Student: The target is an excisionase family DNA binding protein from Actinomycetaceae: MTVKKPTTTDALNLSVKKFALMCDMSESTVRSLIDRGELRGIRIGTVVRIPVSEFKRLGLDSPTVREVA

The starting antibody Fv, numbered sequentially along each chain, is: VH: QVQLVQSGGEVKKPGASVKVSCKASGYSLTDNLVSWVRQAPGQGLEWMGWIDAEEGLTNYEQKFQGRVTMTTDTSTGTAYMELRSLTSDDTAVYYCARLSLVGDGDDRATGFDVWGQGTTVTVSS VL: DIQLTQSPDSLAVSLGERATINCKSSQSLYFELDKINKLAWYQQKPGQPPKLLIYWASTRASGVPDRFSGSGSGTDFTLTISSLQAEDVAVYYCQQNRRKPKTFGGGTKVDIK

In silico complex, binder last:
């Protein structure tokens, strides 16, 4: 019996810079949204990461994982 | 010097596929998105999508979903765009481009500041 | 999708005279969080890729001559060449980054009269 696996994009997270670039907004705006709790940030020491699942939660145009050749 | 250098022009028959390469130099391919834009003869510009080499993420324009595959090879600093099931409507110059990041202490996307020289794809029977 | 409509389709201007190109967007390009209009202008000469001239509606890209200026907000934008030079003969495109898919205007061809 095999258990169906979820998509891998649900486990991915992005730097503030990459999220900003993908959403066409400033890094300071991204950080401000995290500070206000409007965007979920995962803190790892001094680094903040943004789950890729935030695209779907916020109704943004979600990226997809590149197909394996 | 920051450059994007593309593969040479190609002539294809309807139903074939084409794969265009785009080699980055002067910056790391993983630091930015690679976008693809095409231009049919005598026409305007059409955005096709982007790929992020760092995480392997893509975002395709709906018109090309199912026909386009964008990939990267980070060891060579090269991005690729493959378009399948070609028709004469796909005859165009295909460009790769980088979105500029400019900030006076706060990086923001501006516009496409670095473009490849273009790759002409001609689809004819 | 956001449509960009440029006018005129073509324009003939005497050397040293002003050229004015308009771009109208089907939706506002103003982004309140960054307080910018996400509109860029490109110049394209035959056989060449586009060249970025203006971003954020009015900010001149590095190395672009002062005679190029952008203005406007919301849905109405203008590119102005204050004193047309021979090397300015090209097609000019506006492009929006407010919403995906990123879209371009149809272009305005500028020639010398």
């Amino acid at each position: 019996m095999t258990v169906k696996k979820p998509t891998t994009t649900d486990a991915l997270n992005l730097s503030v810079k990459k999220f900003a670039l993908m959403c066409d907004m400033s890094e300071s705006t991204v950080r401000s949204l995290i500070d206000r709790g409007e965007l979920r940030g995962i803190r790892i020491g001094t680094v903040v990461r943004i789950p890729v699942s935030e695209f779907k939660r916020l109704g943004l145009d979600s990226p997809t994982v590149r197909e394996v050749a | 010097q920051v450059q994007l250098v593309q593969s040479g022009g190609e002539v294809k028959k309807p139903g074939a596929s084409v794969k265009v390469s785009c080699k980055a130099s002067g910056y790391s391919l993983t630091d930015n998105l690679v976008s693809w834009v095409r231009q049919a003869p005598g026409q305007g510009l059409e955005w096709m999508g982007w790929i992020d080499a760092e995480e392997g993420l893509t975002n395709y324009e709906q018109k090309f979903q199912g026909r386009v595959t964008m990939t990267t090879d980070t060891s060579t600093g090269t991005a690729y765009m493959e378009l399948r099931s070609l028709t004469s409507d796909d005859t165009a110059v295909y460009y790769c481009a980088r979105l500029s990041l400019v900030g006076d202490g706060d990086d923001r996307a501006t516009g496409f500041d670095v473009w490849g020289q273009g790759t002409t794809v001609t689809v004819s029977s | 999708d956001i449509q960009l409509t440029q006018s005129p389709d073509s324009l003939a201007v005497s050397l040293g005279e002003r050229a004015t190109i308009n771009c109208k967007s089907s939706q506002s390009l103003y982004f309140e969080l960054d307080k910018i209009n996400k509109l860029a202008w490109y110049q394209q000469k035959p056989g060449q890729p586009p060249k970025l001239l203006i971003y954020w509606a009015s900010t001149r890209a590095s190395g672009v001559p002062d005679r190029f200026s952008g203005s406007g907000s919301g849905t109405d934008f203008t590119l102005t060449i204050s004193s047309l030079q021979a090397e300015d003969v090209a097609v000019y495109y506006c492009q929006q980054n407010r919403r995906k898919p990123k879209t371009f205007g149809g272009g305005t061809k500028v020639d010398i009269k």

All structures and outcomes here are computed predictions, untested by experiment.

The first mutant has methionine in place of heavy Trp50 and glycine in place of heavy Leu57. Both originals touch target Met22, the leucine also Pro63 and Val65. What happens?

Tutor: It ranks far worse. Methionine still meets target Met22, but glycine only grazes that patch. Lost hydrophobic packing is the likely cost.

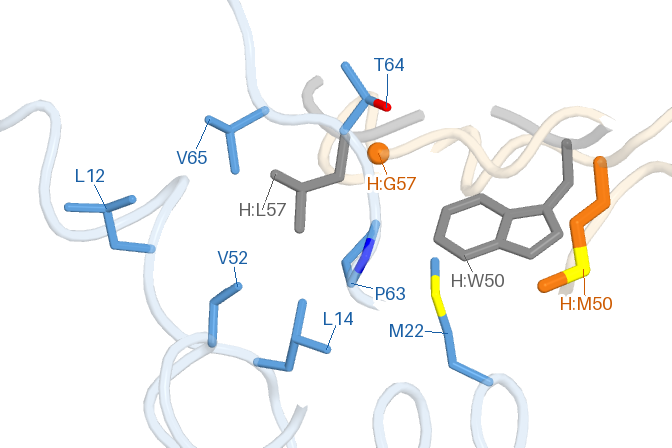
Heavy Met50 and Gly57 near target Met22, Pro63 and Val65, with old side chains gray, new ones orange and target residues blue. The close-ups each come from a single predicted structure, whose polar contacts are dashed; a bond that most other predictions lack is treated as absent in the text.

Student: Heavy Leu33 rests against target Leu21 and Met22, and heavy Asn59 hydrogen-bonds to target Asp61. What about glutamine and isoleucine in their respective places?

Tutor: The modelled interface deteriorates. The pose shifts, glutamine loses target Met22, and isoleucine cannot make the hydrogen bond. Either loss could matter.

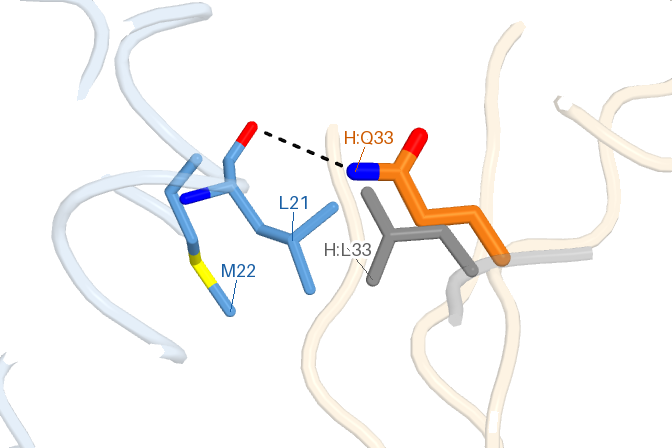
Glutamine in place of heavy Leu33, near target Leu21 and Met22.

Student: And tyrosine in place of heavy Thr58, which hydrogen-bonds to target Thr64 and touches Arg66?

Tutor: This ranks better and becomes the parent sequence. Tyrosine keeps the backbone pairing with target Thr64 and lies against both residues, its broad ring apparently outweighing threonine's side-chain bonds.

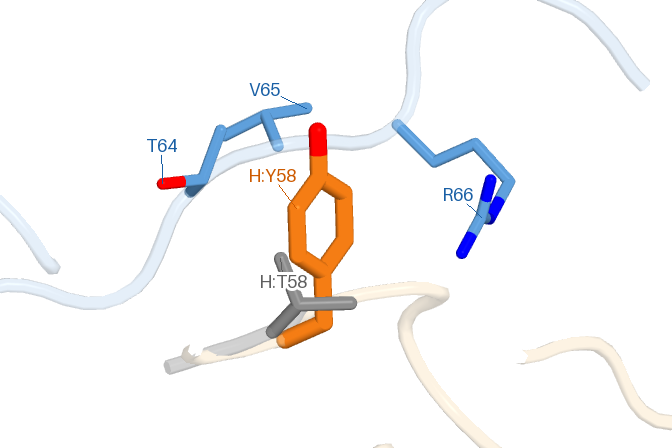
Tyrosine in place of heavy Thr58, near target Thr64 and Arg66.

Student: What about tyrosine in place of heavy Glu55, which salt-bridges to target Arg49?

Tutor: The ranking hardly moves, so the parent stays. Tyrosine contacts target Leu14 and Lys18 and bonds to the Ser15 backbone, perhaps offsetting the lost bridge.

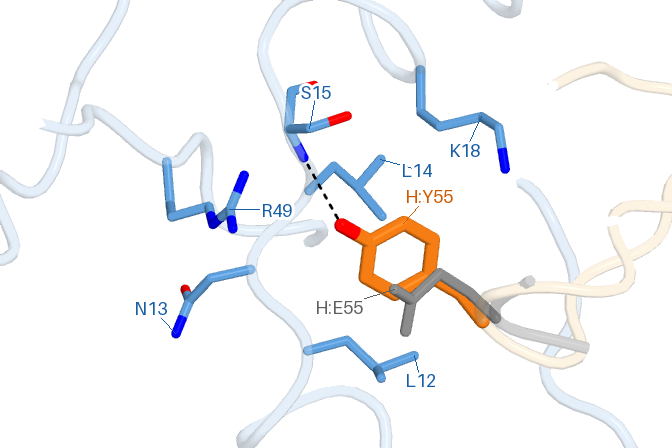
Tyrosine in place of heavy Glu55, near target Leu14, Lys18 and Arg49.

Student: Light Asp34 now only grazes the target, while light Trp56 contacts target Asp24, Met25 and Ser26. What if glutamate and asparagine take their respective places?

Tutor: The pair is predicted to improve binding, and both carry forward. Asparagine makes no lasting contact, but glutamate hydrogen-bonds to target Ser26 and Thr29. Its longer reach may help, though neither substitution is tested alone.

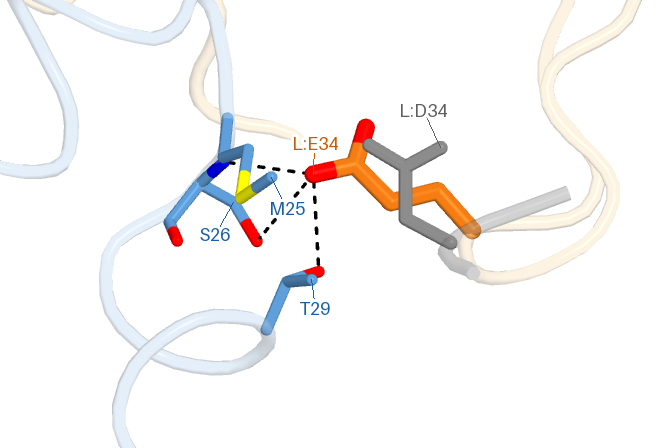
Glutamate in place of light Asp34, near target Ser26 and Thr29, with the old binder superimposed.

Student: Next come histidine, phenylalanine and serine in place of heavy Gly56, Leu99 and Thr110, and lysine in place of light Glu34. The first two originals scarcely reach the target, the threonine contacts target Leu21 and Asp24, and the glutamate makes those bonds.

Tutor: The modelled interface deteriorates sharply. Histidine gains a backbone bond to target Arg66 and serine still bonds to Asp24, but lysine loses target Ser26 and Thr29, which plausibly want a hydrogen-bond acceptor.

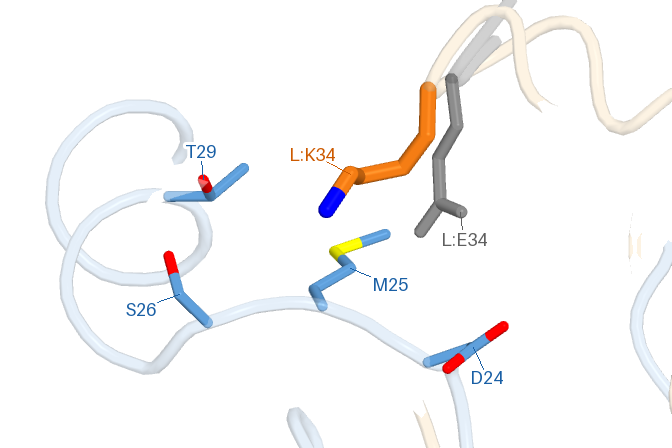
Lysine in place of light Glu34, near target Ser26 and Thr29, with the old binder superimposed.

Student: Consider glutamine and lysine in place of heavy Asp52 and Tyr58, with leucine and asparagine in place of light Lys38 and Lys100. The originals bond to target Lys18, Thr64, Asp24 and Met22, respectively.

Tutor: That is expected to reduce affinity greatly. Asparagine finds target Asp61, but glutamine forms no salt bridge with target Lys18, and leucine cannot bond to the Asp24 backbone. These polar losses probably contribute.

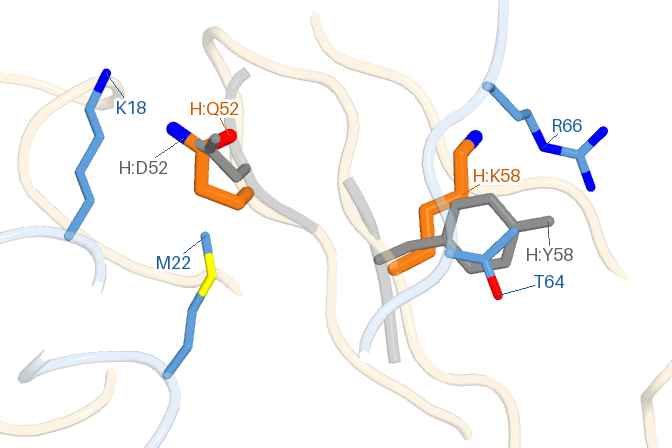
Heavy Gln52 and Lys58 near target Lys18, Met22, Thr64 and Arg66.

Student: What of methionine, lysine and asparagine in place of heavy Leu57, Asn59 and Leu101, plus tyrosine in place of light Lys38? In order, the originals meet the target's Met22 patch, Asp61, Leu21 with Glu27, and Asp24.

Tutor: It ranks worse, although methionine packs more widely, lysine bridges to target Asp61 and tyrosine keeps the backbone bond. Asparagine bonds to target Glu27 but leaves Leu21, a possible cost; the contacts give no clear explanation.

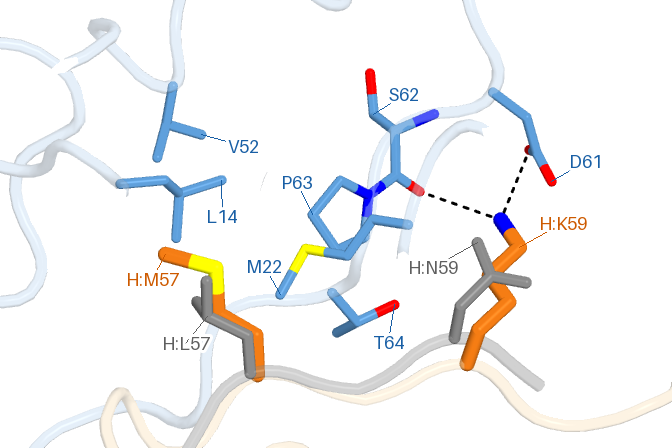
Heavy Met57 and Lys59 near target Met22, Asp61 and Pro63.

Student: And arginine in place of heavy Thr110 with phenylalanine in place of light Lys38, where both originals hydrogen-bond to target Asp24?

Tutor: This is predicted to impair binding severely. Arginine gains a salt bridge to target Asp24, but phenylalanine loses the backbone bond. That loss, or crowding by arginine, may be responsible.

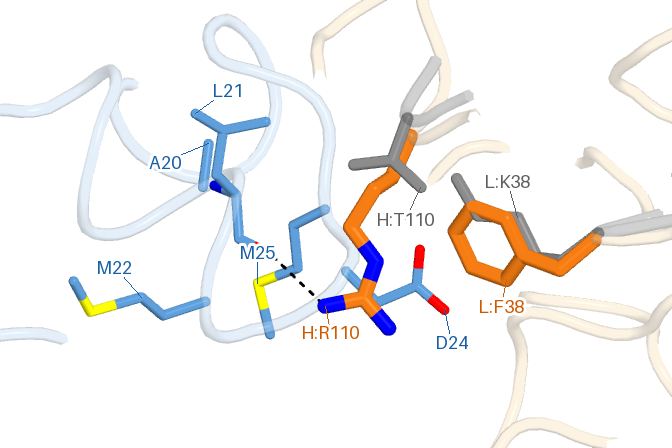
Heavy Arg110 and light Phe38 near target Leu21 and Asp24.

Student: Heavy Asp31 bonds through its backbone to target Lys17, and light Lys100 bonds to the target's Met22 backbone. How do asparagine and threonine fare in their respective places?

Tutor: The mutant ranks worse. Threonine engages target Asp61, but the Lys17 bond disappears, as do bonds elsewhere to target Glu27, Ser26 and Thr29. The losses seem to outweigh the gain.

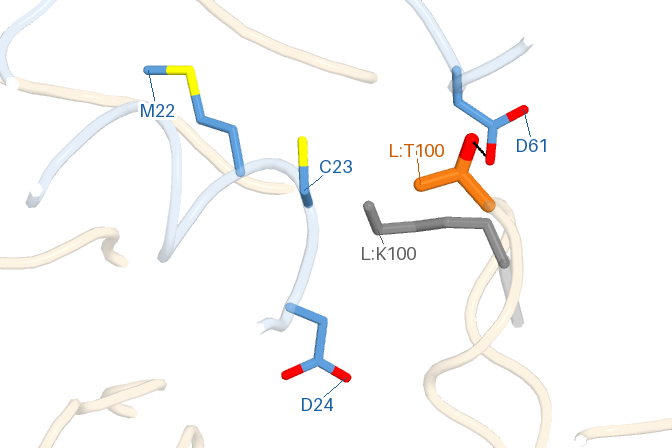
Threonine in place of light Lys100, near target Met22 and Asp61.

Student: Now take arginine and valine in place of heavy Leu33 and Leu57, both on target Met22. Add arginine and glutamate in place of light Glu34 and Asn97, which contact target Ser26 and Asp24, respectively.

Tutor: Expected affinity falls steeply. The pose shifts, and although both arginines bond to target Asp24, neither heavy position retains Met22. The new glutamate also lies near target Asp24, suggesting repulsion.

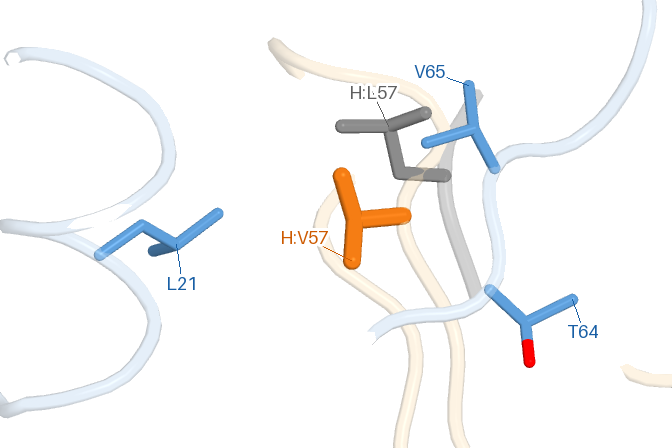
Valine in place of heavy Leu57, with target Leu21 and Val65 and the old binder superimposed.

Student: What about threonine and lysine in place of heavy Asp31 and Leu33, with arginine and aspartate in place of light Leu33 and Asn97? The originals' target partners include Lys17, Leu21, Thr29 and Asp24, respectively.

Tutor: It ranks far worse, and no reliable binding arrangement emerges. Putting charges at packing positions may hurt, but there are no trustworthy contacts to check.

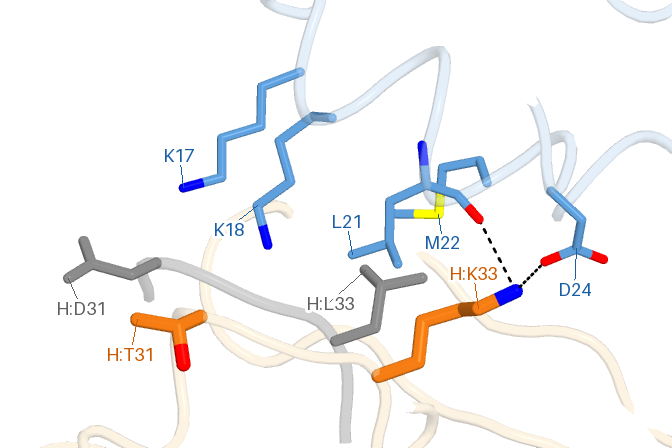
Heavy Thr31 and Lys33 with target Lys17, Leu21 and Met22.

Student: Suppose we have aspartate in place of both heavy Asn32 and Gly56, which only brush the target. With them come phenylalanine in place of heavy Leu101, on target Leu21 and Glu27, and tyrosine in place of light Lys100, bonded to target Met22.

Tutor: The modelled interface improves, and all four enter the parent sequence. Heavy Asp32 bridges to target Lys17, and heavy Asp56 to target Arg66. Phenylalanine adds packing against target Lys17 and Ala20, while tyrosine keeps the bond and touches target Asp61. Charge pairing and fuller packing may both contribute.

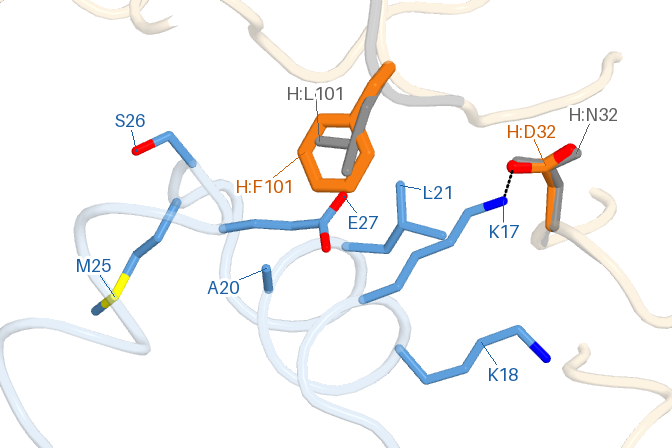
Heavy Asp32 and Phe101 near target Lys17, Ala20, Leu21 and Glu27.

Student: And leucine in place of heavy Tyr58, which lies against target Thr64 and Arg66?

Tutor: That is expected to reduce affinity. The backbone pairing and target Arg66 contact survive, but packing against Thr64 goes, suggesting that the ring covers this spot better.

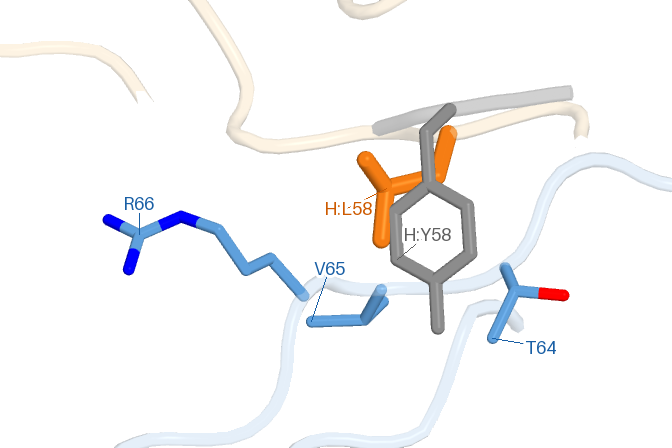
Leucine in place of heavy Tyr58, near target Thr64 and Arg66.

Student: How about proline in place of heavy Asp32, the salt-bridge partner of target Lys17?

Tutor: It ranks far worse. The bridge vanishes, along with backbone bonds from heavy Thr30 and Asp31 to target Lys18 and Lys17. Proline probably distorts the loop besides removing the charge.

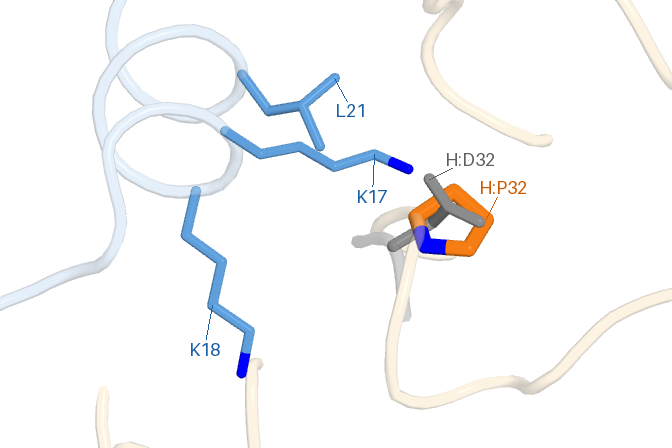
Proline in place of heavy Asp32, near target Lys17 and Lys18.

Student: What does glycine do in place of heavy Asp106, which skims target Ser26 and Ser28?

Tutor: Predicted binding is essentially unchanged, and the parent stays. Glycine is equally peripheral, so little seems to depend on this side chain.

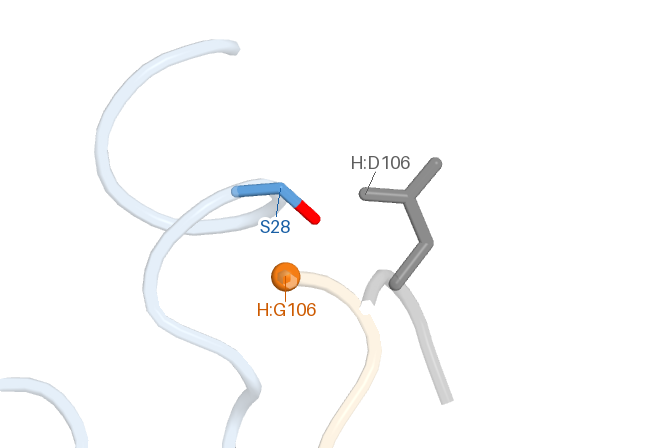
Glycine in place of heavy Asp106, near target Ser28.

Student: And methionine in place of heavy Phe101, on target Lys17, Ala20, Leu21 and Glu27, with glycine in place of heavy Thr110, on target Leu21 and Asp24?

Tutor: It ranks about level and is not kept. Methionine preserves most of the packing, while glycine loses the bond to target Asp24, which may therefore be dispensable.

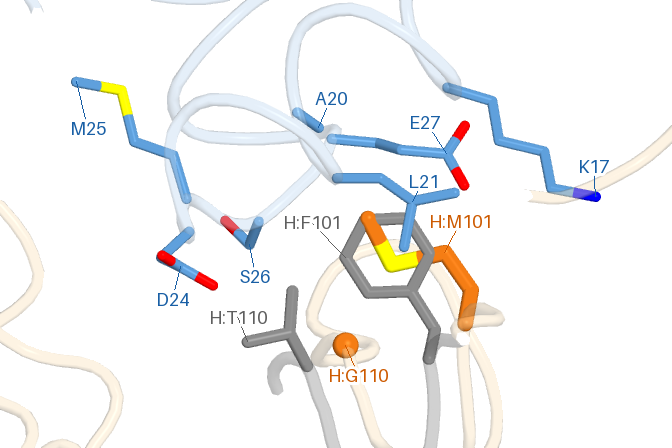
Heavy Met101 and Gly110 near target Lys17, Leu21 and Asp24.

Student: Which design is best overall?

Tutor: The one with heavy Asp32, Asp56, Tyr58 and Phe101, and light Glu34, Asn56 and Tyr100. It ranks far better than the start, with a confidently predicted interface: VH: QVQLVQSGGEVKKPGASVKVSCKASGYSLTDDLVSWVRQAPGQGLEWMGWIDAEEDLYNYEQKFQGRVTMTTDTSTGTAYMELRSLTSDDTAVYYCARLSFVGDGDDRATGFDVWGQGTTVTVSS VL: DIQLTQSPDSLAVSLGERATINCKSSQSLYFELEKINKLAWYQQKPGQPPKLLIYNASTRASGVPDRFSGSGSGTDFTLTISSLQAEDVAVYYCQQNRRYPKTFGGGTKVDIK

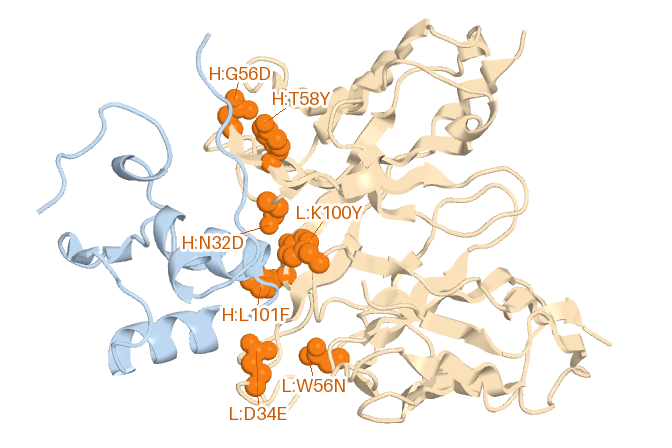
The final complex, with the target pale blue, the binder pale orange and substituted side chains as orange spheres.

Student: What does this target want from a binder?

Tutor: The predictions favor a hydrophobic center, with heavy Leu33, Trp50, Leu57 and a large nonpolar residue at 101 covering target Leu21, Met22 and Pro63. Around it they favor acids: heavy Asp32 for target Lys17, heavy Asp52 and Glu54 for target Lys18, and heavy Asp56 for target Arg66. Tyrosine suits heavy 58, alongside target Thr64.

On the light chain, they favor Glu34 for target Ser26 and Thr29, Lys38 and Lys102 for target Asp24, and a donor such as Tyr100 for the target's Met22 backbone.

They disfavor small or polar replacements for the central hydrophobic residues, proline at heavy 32, positive charge at light 34, nonpolar residues at light 38 and acids at light 97. Apart from the proline, those warnings rest on combined substitutions, so each is an inference.